Stepwise mutation of a nanobody against a Comamonas nucleotidyltransferase domain-containing protein

The target is a nucleotidyltransferase domain-containing protein from Comamonas: MPSDLLESLRAVLRGFPSVRLAVLFDSTAQGRARADSDLDLAVDAGRALTAAQRLQLVRALAQKTGRAVDLVDLTDVGVPLLGQIARHGKRVVGSSADFGRLIHRSLIEEADFMPLRQRMLDERRRAWIGR

The starting nanobody, numbered sequentially along its chain: EVQLVESGGGLVQPGGSLRLSCVGSGRIFGTFLVGWYRQAPGQEPEFLARIFGESNALYADSVKGRFTISRDLAKSTVYLQMDYLKPEDTAVYYCNAEDDDSVDDAWGQGTQVTVSS

Computed backbone of the complex, before any changes:
């Protein structure tokens, strides 16, 4: 991940101080990169972004980077996208503790998803199955 | 500044096991987000696993159930236990650490793993 992009994103996000965690999760996480790929950014501002806040942030990011922006609000994202962000995401803004909470949330929510729940039961004797 | 050294690579038969180590030096290694990646020649790096704190571990689907990431804080070391190795696991394996204070990740030099009969 080029440091010029990360600093550009951080510069924009300094104007949005309610954003306490921002994670970049573009096509690099899928093993493919296109030069003109959208900018995929997940943000947590403590509560759901209003439509106005979302628009302001998307515009600022697009102006700074010259890329189309796909903005994800972490307050309402679910599996499987949450899992992709936790595994492959690059932290842009926020502390290790903030990202750690995201990782923890991802683990909990993936354990509740049916295929992941079956895998967890197989690895741990959490239920009446007796492993 | 964090410096990372990988070790534990080598030649192993299919179905075998290896344990890779990533030793960190410098700042407080235990608060870093640490991950393992691999790269075969001519391919993009592939995420394998990452750990935060002592036990918050995530895995790529391709290695889940076969690879286990763990951490020994007293030794400033993160491990990747690799079981049931397959020829397609052949690659150079790298560890990576993310620091709160730096835009750039720390990377090790890599350790070669070759799975062949």
């Amino acid at each position: 991940m080029p440091s010029d992009l990360l600093e550009s994103l951080r510069a924009v996000l300094r104007g949005f101080p309610s954003v306490r965690l921002a994670v970049l999760f573009d096509s690099t996480a899928q093993g493919r990169a296109r030069a003109d790929s959208d900018l995929d950014l997940a943000v947590d501002a403590g509560r759901a972004l209003t439509a106005a806040q979302r628009l302001q942030l998307v515009r600022a990011l697009a102006q700074k980077t010259g890329r189309a922006v796909d903005l994800v609000d972490l307050t309402d994202v679910g599996v499987p996208l949450l899992g992709q962000i936790a595994r492959h995401g690059k932290r842009v803004v926020g502390s290790s503790a903030d990202f750690g909470r995201l990782i923890h949330r991802s683990l909990i929510e993936e354990a509740d998803f049916m295929p992941l729940r079956q895998r967890m039961l197989d690895e741990r004797r959490r239920a009446w199955i007796g492993r | 500044e964090v410096q990372l050294v990988e070790s534990g690579g080598g030649l192993v038969q299919p179905g075998g096991s290896l344990r890779l180590s990533c030793v960190g030096s410098g700042r407080i290694f235990g608060t870093f987000l640490v991950g393992w990646y691999r790269q075969a020649p001519g391919q993009e790096p592939e995420f394998l696993a990452r750990i935060f704190g002592e036990s918050n571990a995530l895995y790529a689907d391709s290695v889940k159930g076969r690879f286990t990431i763990s951490r020994d804080l007293a030794k400033s070391t993160v491990y990747l236990q690799m079981d049931y190795l397959k020829p397609e696991d052949t690659a150079v394996y790298y560890c990576n650490a993310e620091d709160d204070d730096s835009v750039d990740d720390a990377w090790g030099q890599g350790t070669q793993v070759t799975v062949s009969s």

All structures and binding effects here come from computational prediction, not measurement.

The first step makes L33I + N56I + L58I + V103P in the nanobody, and computed binding goes up. In CDR2, N56 only grazes the target, whereas I56 rests against target H104, and I58 keeps leucine's contacts with target A86, R87, I103 and L107. In CDR1, I33 adds target S96 to its neighbours F99 and I103. In CDR3, P103 trades valine's packing against target R10 for a backbone hydrogen bond. Isoleucines plausibly suit this partly nonpolar helical surface, though no mutation can be credited alone. All four carry forward in the current lead.

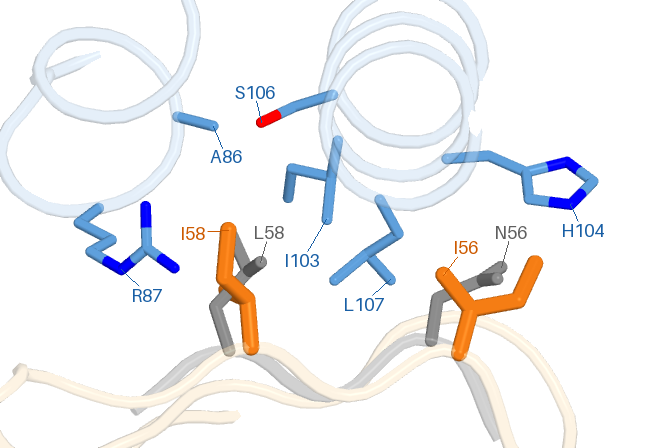
L58I and N56I near target A86, R87, I103, H104 and L107, with old side chains gray, new ones orange and target residues blue. Throughout, dashed lines are the polar contacts of just the one model drawn; the description keeps to bonds found in a majority of the models.

Next, I33V + F52T leaves computed binding about level. The shorter V33 loses target F99 and I103 but gains a backbone hydrogen bond to S96. In CDR2, T52 exchanges phenylalanine's contact with target A97 for one with I103, keeping G100. The gains and losses may cancel, and the current lead stays.

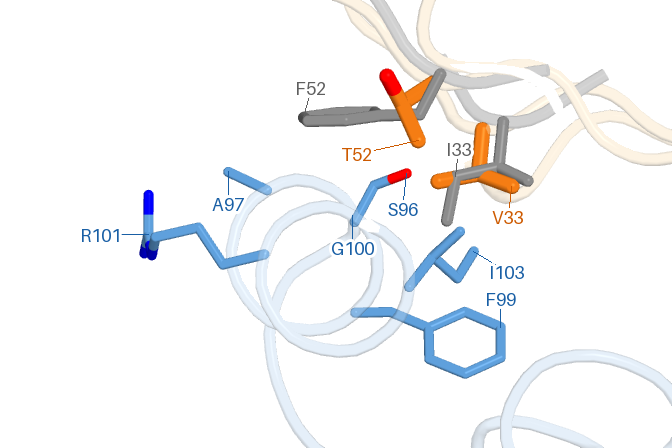
I33V and F52T beside target S96, A97, F99, G100 and I103.

With T31V + R50A + I56M + P103L, computed binding falls sharply, and no reliable complex is predicted. In the current lead, the nanobody's R50 hydrogen-bonds to the backbone of target A86 and G89 and lies against F99 and I103. Alanine has neither the reach nor the donor groups for this, making it a likely culprit among the four.

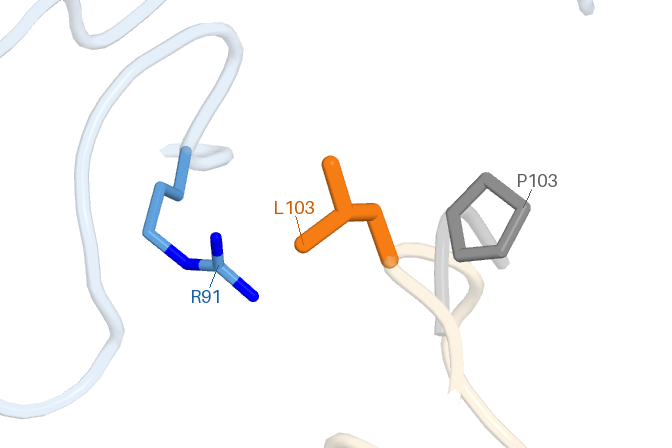
P103L near target R91, with the variant laid onto the current lead's pose.

T31H + R50H + F52R + I56R also sends computed binding far down, leaving the binding mode uncertain. Histidine probably cannot reach the backbone that R50 holds. The new arginines also put positive charge where nonpolar side chains lay against target A97, G100 and H104.

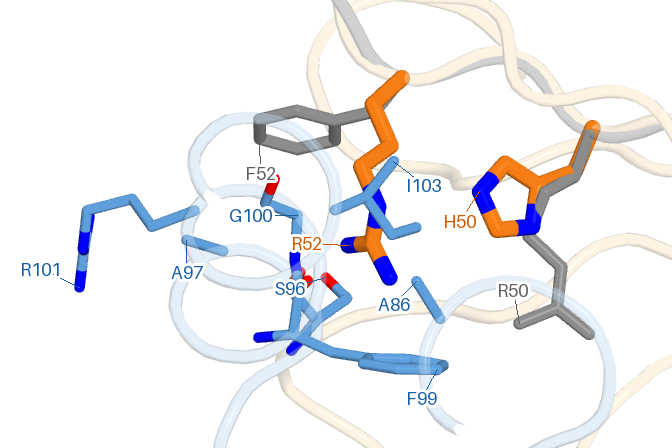
R50H and F52R near target A86, A97, F99, G100 and I103, superimposed on the current lead's pose.

Computed binding goes down with Y59W + D100E. In CDR2, W59 keeps the hydrogen bond to target R87, which uses the nanobody's backbone. In CDR3, E100 still touches target S95 and bonds to the backbone of S96, but loses aspartate's bond to that serine's side chain. Glutamate may be too long for this spot, although the tryptophan could also contribute.

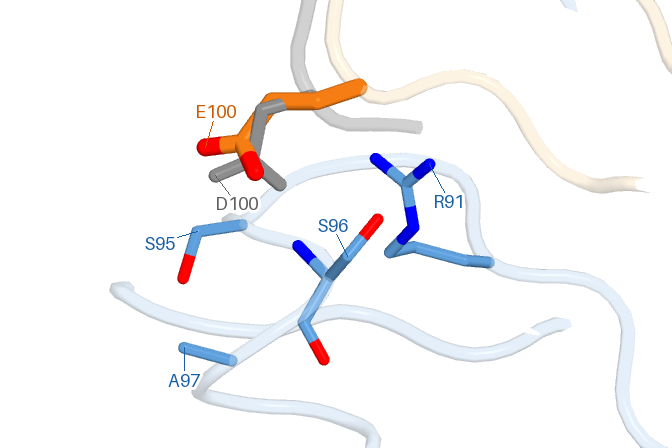
D100E beside target R91, S95, S96 and A97.

The step T31D + F52I + E98D + D99E makes little difference to computed binding. D31 gains a backbone hydrogen bond to target S96, and I52 contacts target G100 and I103 instead of A97 and G100, while the nanobody's I33 loses target I103. The swapped CDR3 acids keep their roles at target R91, a salt bridge from position 98 and a backbone bond from 99. The current lead is unchanged.

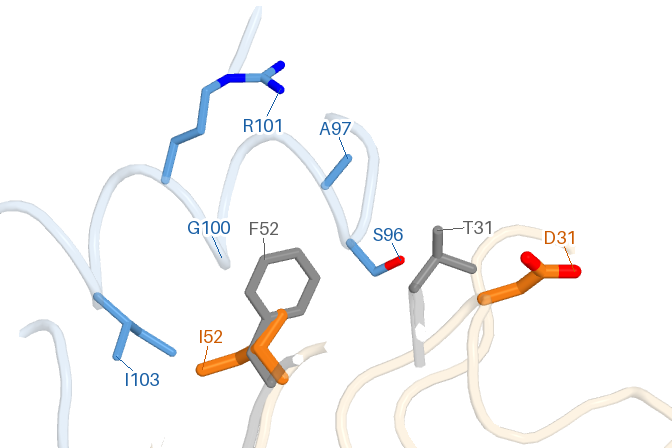
F52I and T31D near target S96, A97, G100 and I103.

I33F + F52W + E98A + D105Y brings a steep drop in computed binding, with no dependable placement of the nanobody. Larger rings at 33 and 52 may crowd the target helix running from S96 to I103. The other two mutations remove the acids that pair with target R91 and K90, so shape and charge could both be involved.

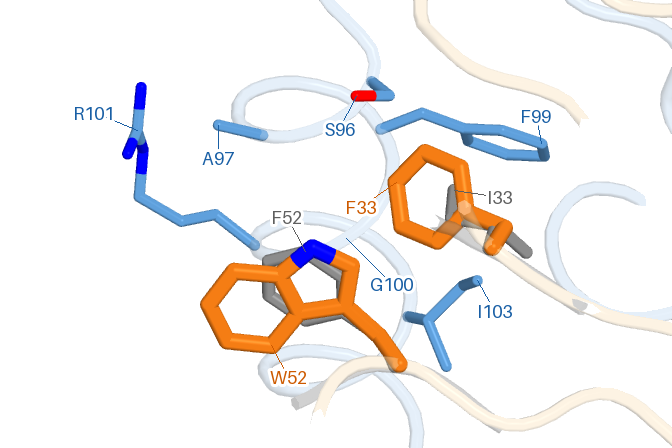
I33F and F52W overlaid on the current lead's pose, near target S96, A97, F99, G100 and I103.

For F52Q + I56H + I58E + P103D, computed binding is far lower, and the complex cannot be modelled with confidence. Three nonpolar CDR2 contacts turn polar at once. Glutamate at 58 looks especially costly, since it would place a charge against target I103 and L107, but this step does not isolate it.

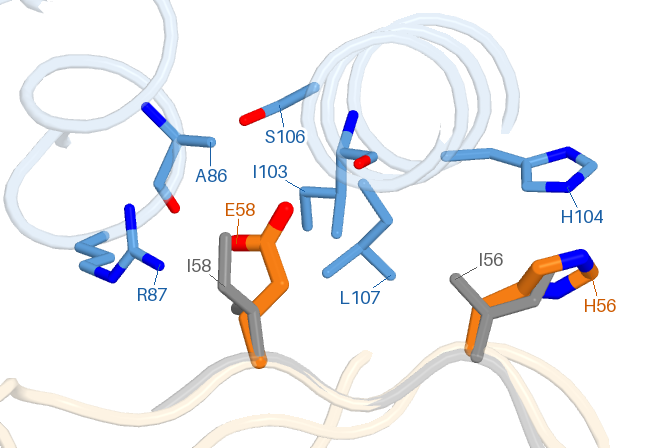
I58E and I56H near target R87, I103, H104 and L107, shown on the current lead's pose.

After I33H + D99Q, computed binding goes down heavily and no convincing pose emerges. A polar ring may fit poorly where I33 meets target F99 and I103. The nanobody's D99 bonds to target R91 through its backbone, which glutamine could also do, though losing a negative charge near that arginine may matter.

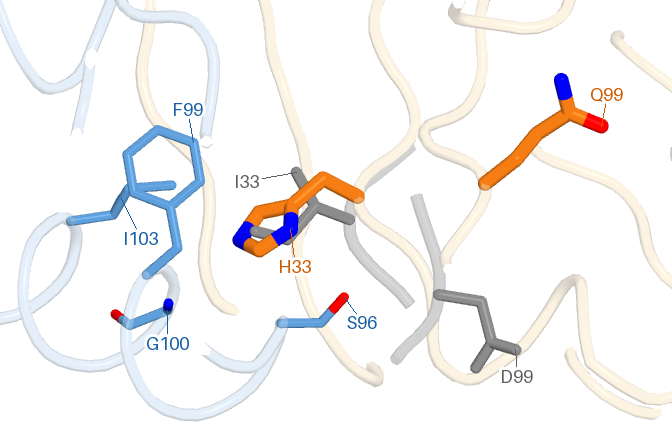
The I33H + D99Q variant near target S96, F99, G100 and I103.

F52H + Y59D + E98L + D100I lowers computed binding greatly, again without a trustworthy complex. Leucine cannot form the salt bridge from E98 to target R91, and isoleucine cannot make the side-chain hydrogen bonds from D100 to target S96. This polar patch probably needs polar partners, though the two CDR2 mutations may share the blame.

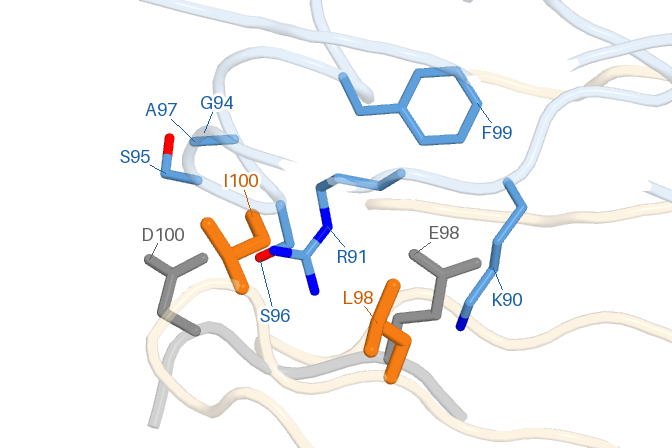
D100I and E98L placed on the current lead's pose, near target K90, R91, S95 and S96.

Computed binding drops a long way with I56A + Y59F + D99Y + D105Y. The small A56 loses target H104 and only brushes L107, F59 loses the backbone bond to target R87, and the nanobody's I58 slips off target I103. Y99 keeps its backbone bond to target R91, while Y105 exchanges the salt bridge to K90 for a bond to the R91 backbone. The loosened CDR2 contacts are a plausible cause.

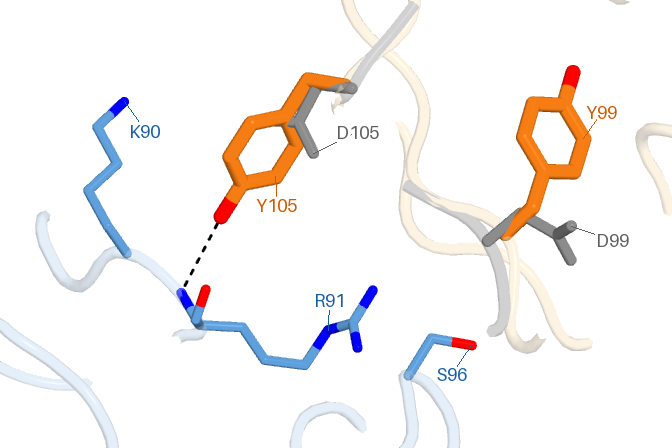
D105Y and D99Y beside target K90, R91 and S96.

R50Y + I58F + E98L + D105A produces a large fall in computed binding, with no reliable docking position. It removes R50's hydrogen bonds to the target backbone, puts a bulky ring where I58 fits against target I103 and L107, and strips the salt bridges to target R91 and K90. These effects cannot be separated.

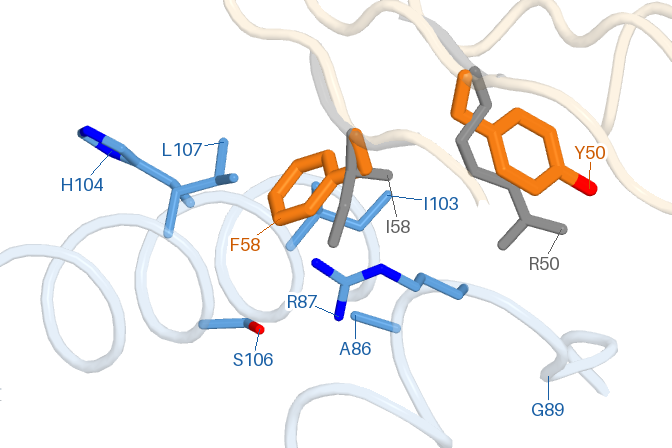
I58F and R50Y near target A86, R87, G89, I103 and L107, laid onto the current lead's pose.

With E98D + D105Y, computed binding goes up. The shorter D98 keeps the salt bridge to target R91, nestles against that residue and adds a hydrogen bond to target S96. The nanobody's D100 gains a backbone bond to the same serine. Y105 gives up target K90 and finds no stable partner, and I33 and R50 lose some packing. A closer fit around D98 seems the likelier explanation, although E98D brought no net gain in an earlier combination. Both mutations enter the current lead.

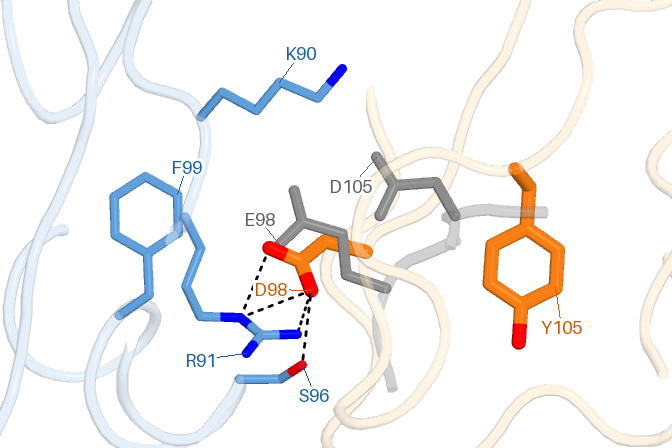
E98D and D105Y near target K90, R91, S96 and F99.

R50T + F52L + I58P + D100G takes computed binding far down, and the predicted pose becomes unreliable. Threonine is probably too short to replace R50 at target A86 and G89, and glycine has no side chain to offer target S96. Proline at 58 may also distort the backbone of CDR2.

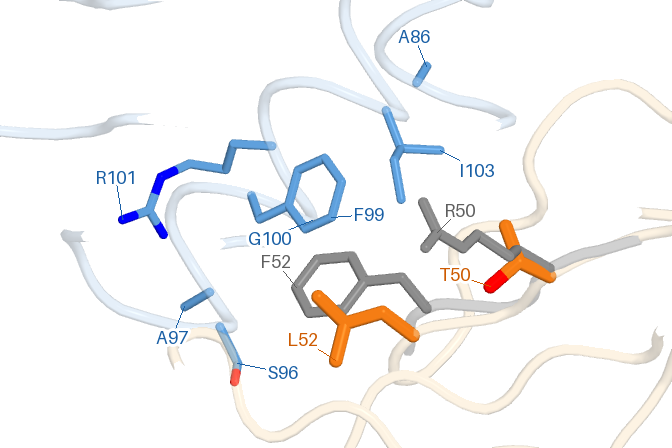
R50T and F52L on the current lead's pose, near target A86, A97, F99, G100 and I103.

I56N + I58L + D98E + P103V restores four starting residues, and computed binding plunges, with no credible complex. The step undoes I56's packing against target H104 and D98's bond to target S96, while P103 by now only skims the target. Because the starting design docks with these same four residues, their effect seems to depend on the rest of the sequence.

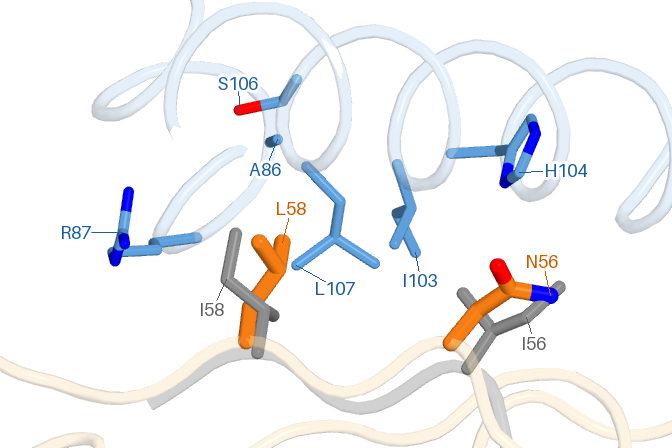
I58L and I56N near target A86, R87, I103, H104 and L107.

Computed binding is much lower for F52H + I56L + D100E + P103T. H52 touches target S96 instead of A97, L56 spreads across target G100, I103 and H104, and T103 meets target R10. E100 keeps a bond to the side chain of target S96 but loses the backbone bonds there and the contact with S95. The nanobody's D98 also lets go of that serine. The new packing apparently cannot offset the weakened polar network.

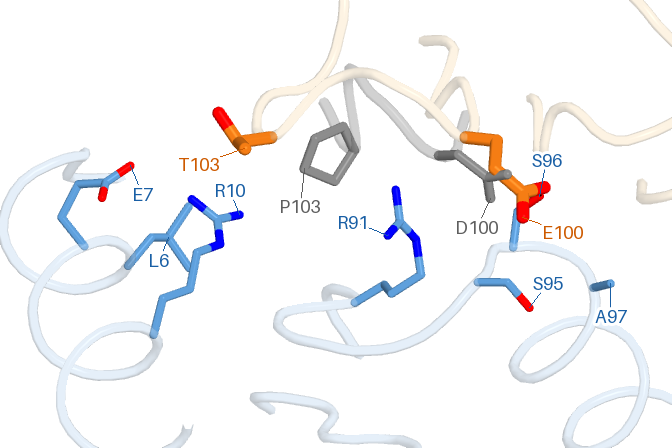
D100E and P103T near target R10, R91, S95 and S96.

S55T + Y105D leaves computed binding essentially where it is. Position 55 in CDR2 makes no lasting contact with either side chain. D105 restores the salt bridge to target K90 and D100 gains one to R91, but D98 and D100 each lose a bond to target S96. This even trade suggests that tyrosine at 105 is not what drove the earlier gain. The current lead stays.

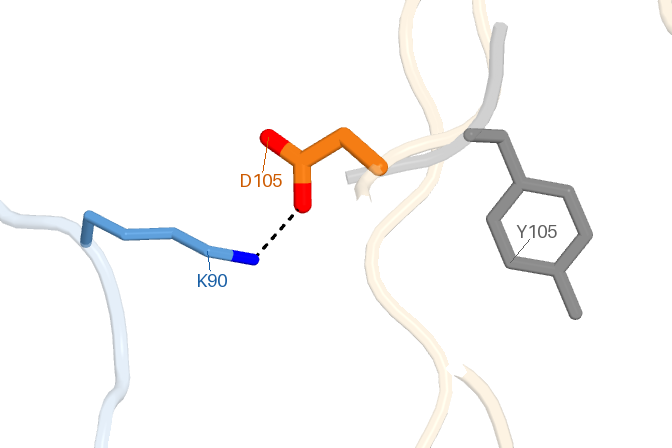
Y105D beside target K90.

I28T + S55T + D99P + Y105D raises computed binding. Neither T28 in CDR1 nor T55 holds a steady contact. D105 pairs with target K90, and P99 keeps the backbone bond to target R91. The nanobody's I33 and F52 gain packing against target S96 and R50 against target I103, while I33 loses I103 and some CDR3 bonds to S96 go. Since S55T + Y105D alone changes little, the gain probably involves D99P or I28T. Proline may stiffen CDR3 in a useful shape, but the contacts do not settle this. All four mutations are kept.

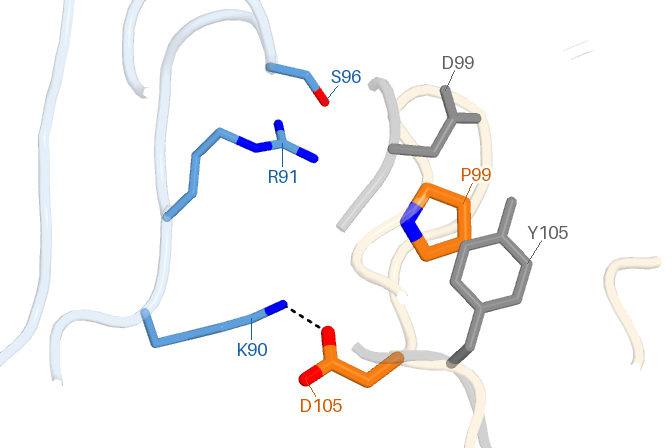
D99P and Y105D near target K90, R91 and S96.

This design is the best overall, with a confidently modelled interface and computed binding far above that of the start: EVQLVESGGGLVQPGGSLRLSCVGSGRTFGTFIVGWYRQAPGQEPEFLARIFGETIAIYADSVKGRFTISRDLAKSTVYLQMDYLKPEDTAVYYCNADPDDSPDDAWGQGTQVTVSS

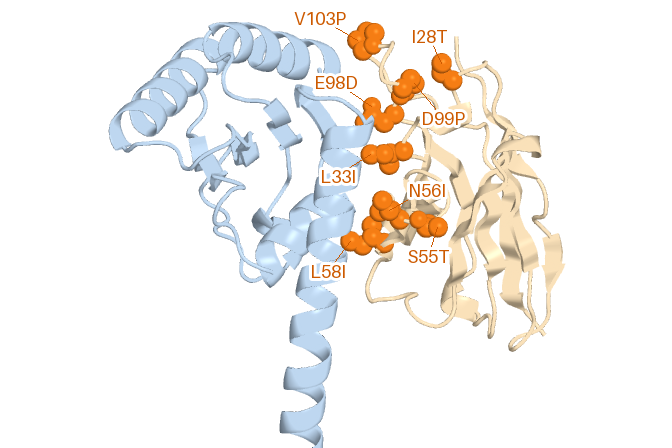
The whole final complex, with the target pale blue, the nanobody pale orange and side chains that differ from the start as orange spheres.

Against this target, the predictions favor nonpolar side chains of moderate size along the helix from S96 to L107, supplied by the nanobody's I33, F52, I56 and I58. Position 52 also tolerates threonine or isoleucine in the combinations tried. Beside this patch, they favor a long hydrogen-bond donor, R50, reaching the backbone of target A86 and G89. Framework F47 lies against target R87 and H88, and the backbone of Y59 bonds to R87.

In CDR3, the predictions favor aspartates at 98, 100 and 105, facing target K90 and R91, with D100 also bonding to S96. The acid at 105 is the most dispensable, and position 99 binds through its backbone and accepts proline. The changes to avoid are replacing R50, putting rings at 33 or 58, placing charges on the nonpolar patch, removing the acid at 98, and lengthening or removing D100. Each appears only in variants with lower computed binding, though always alongside other mutations.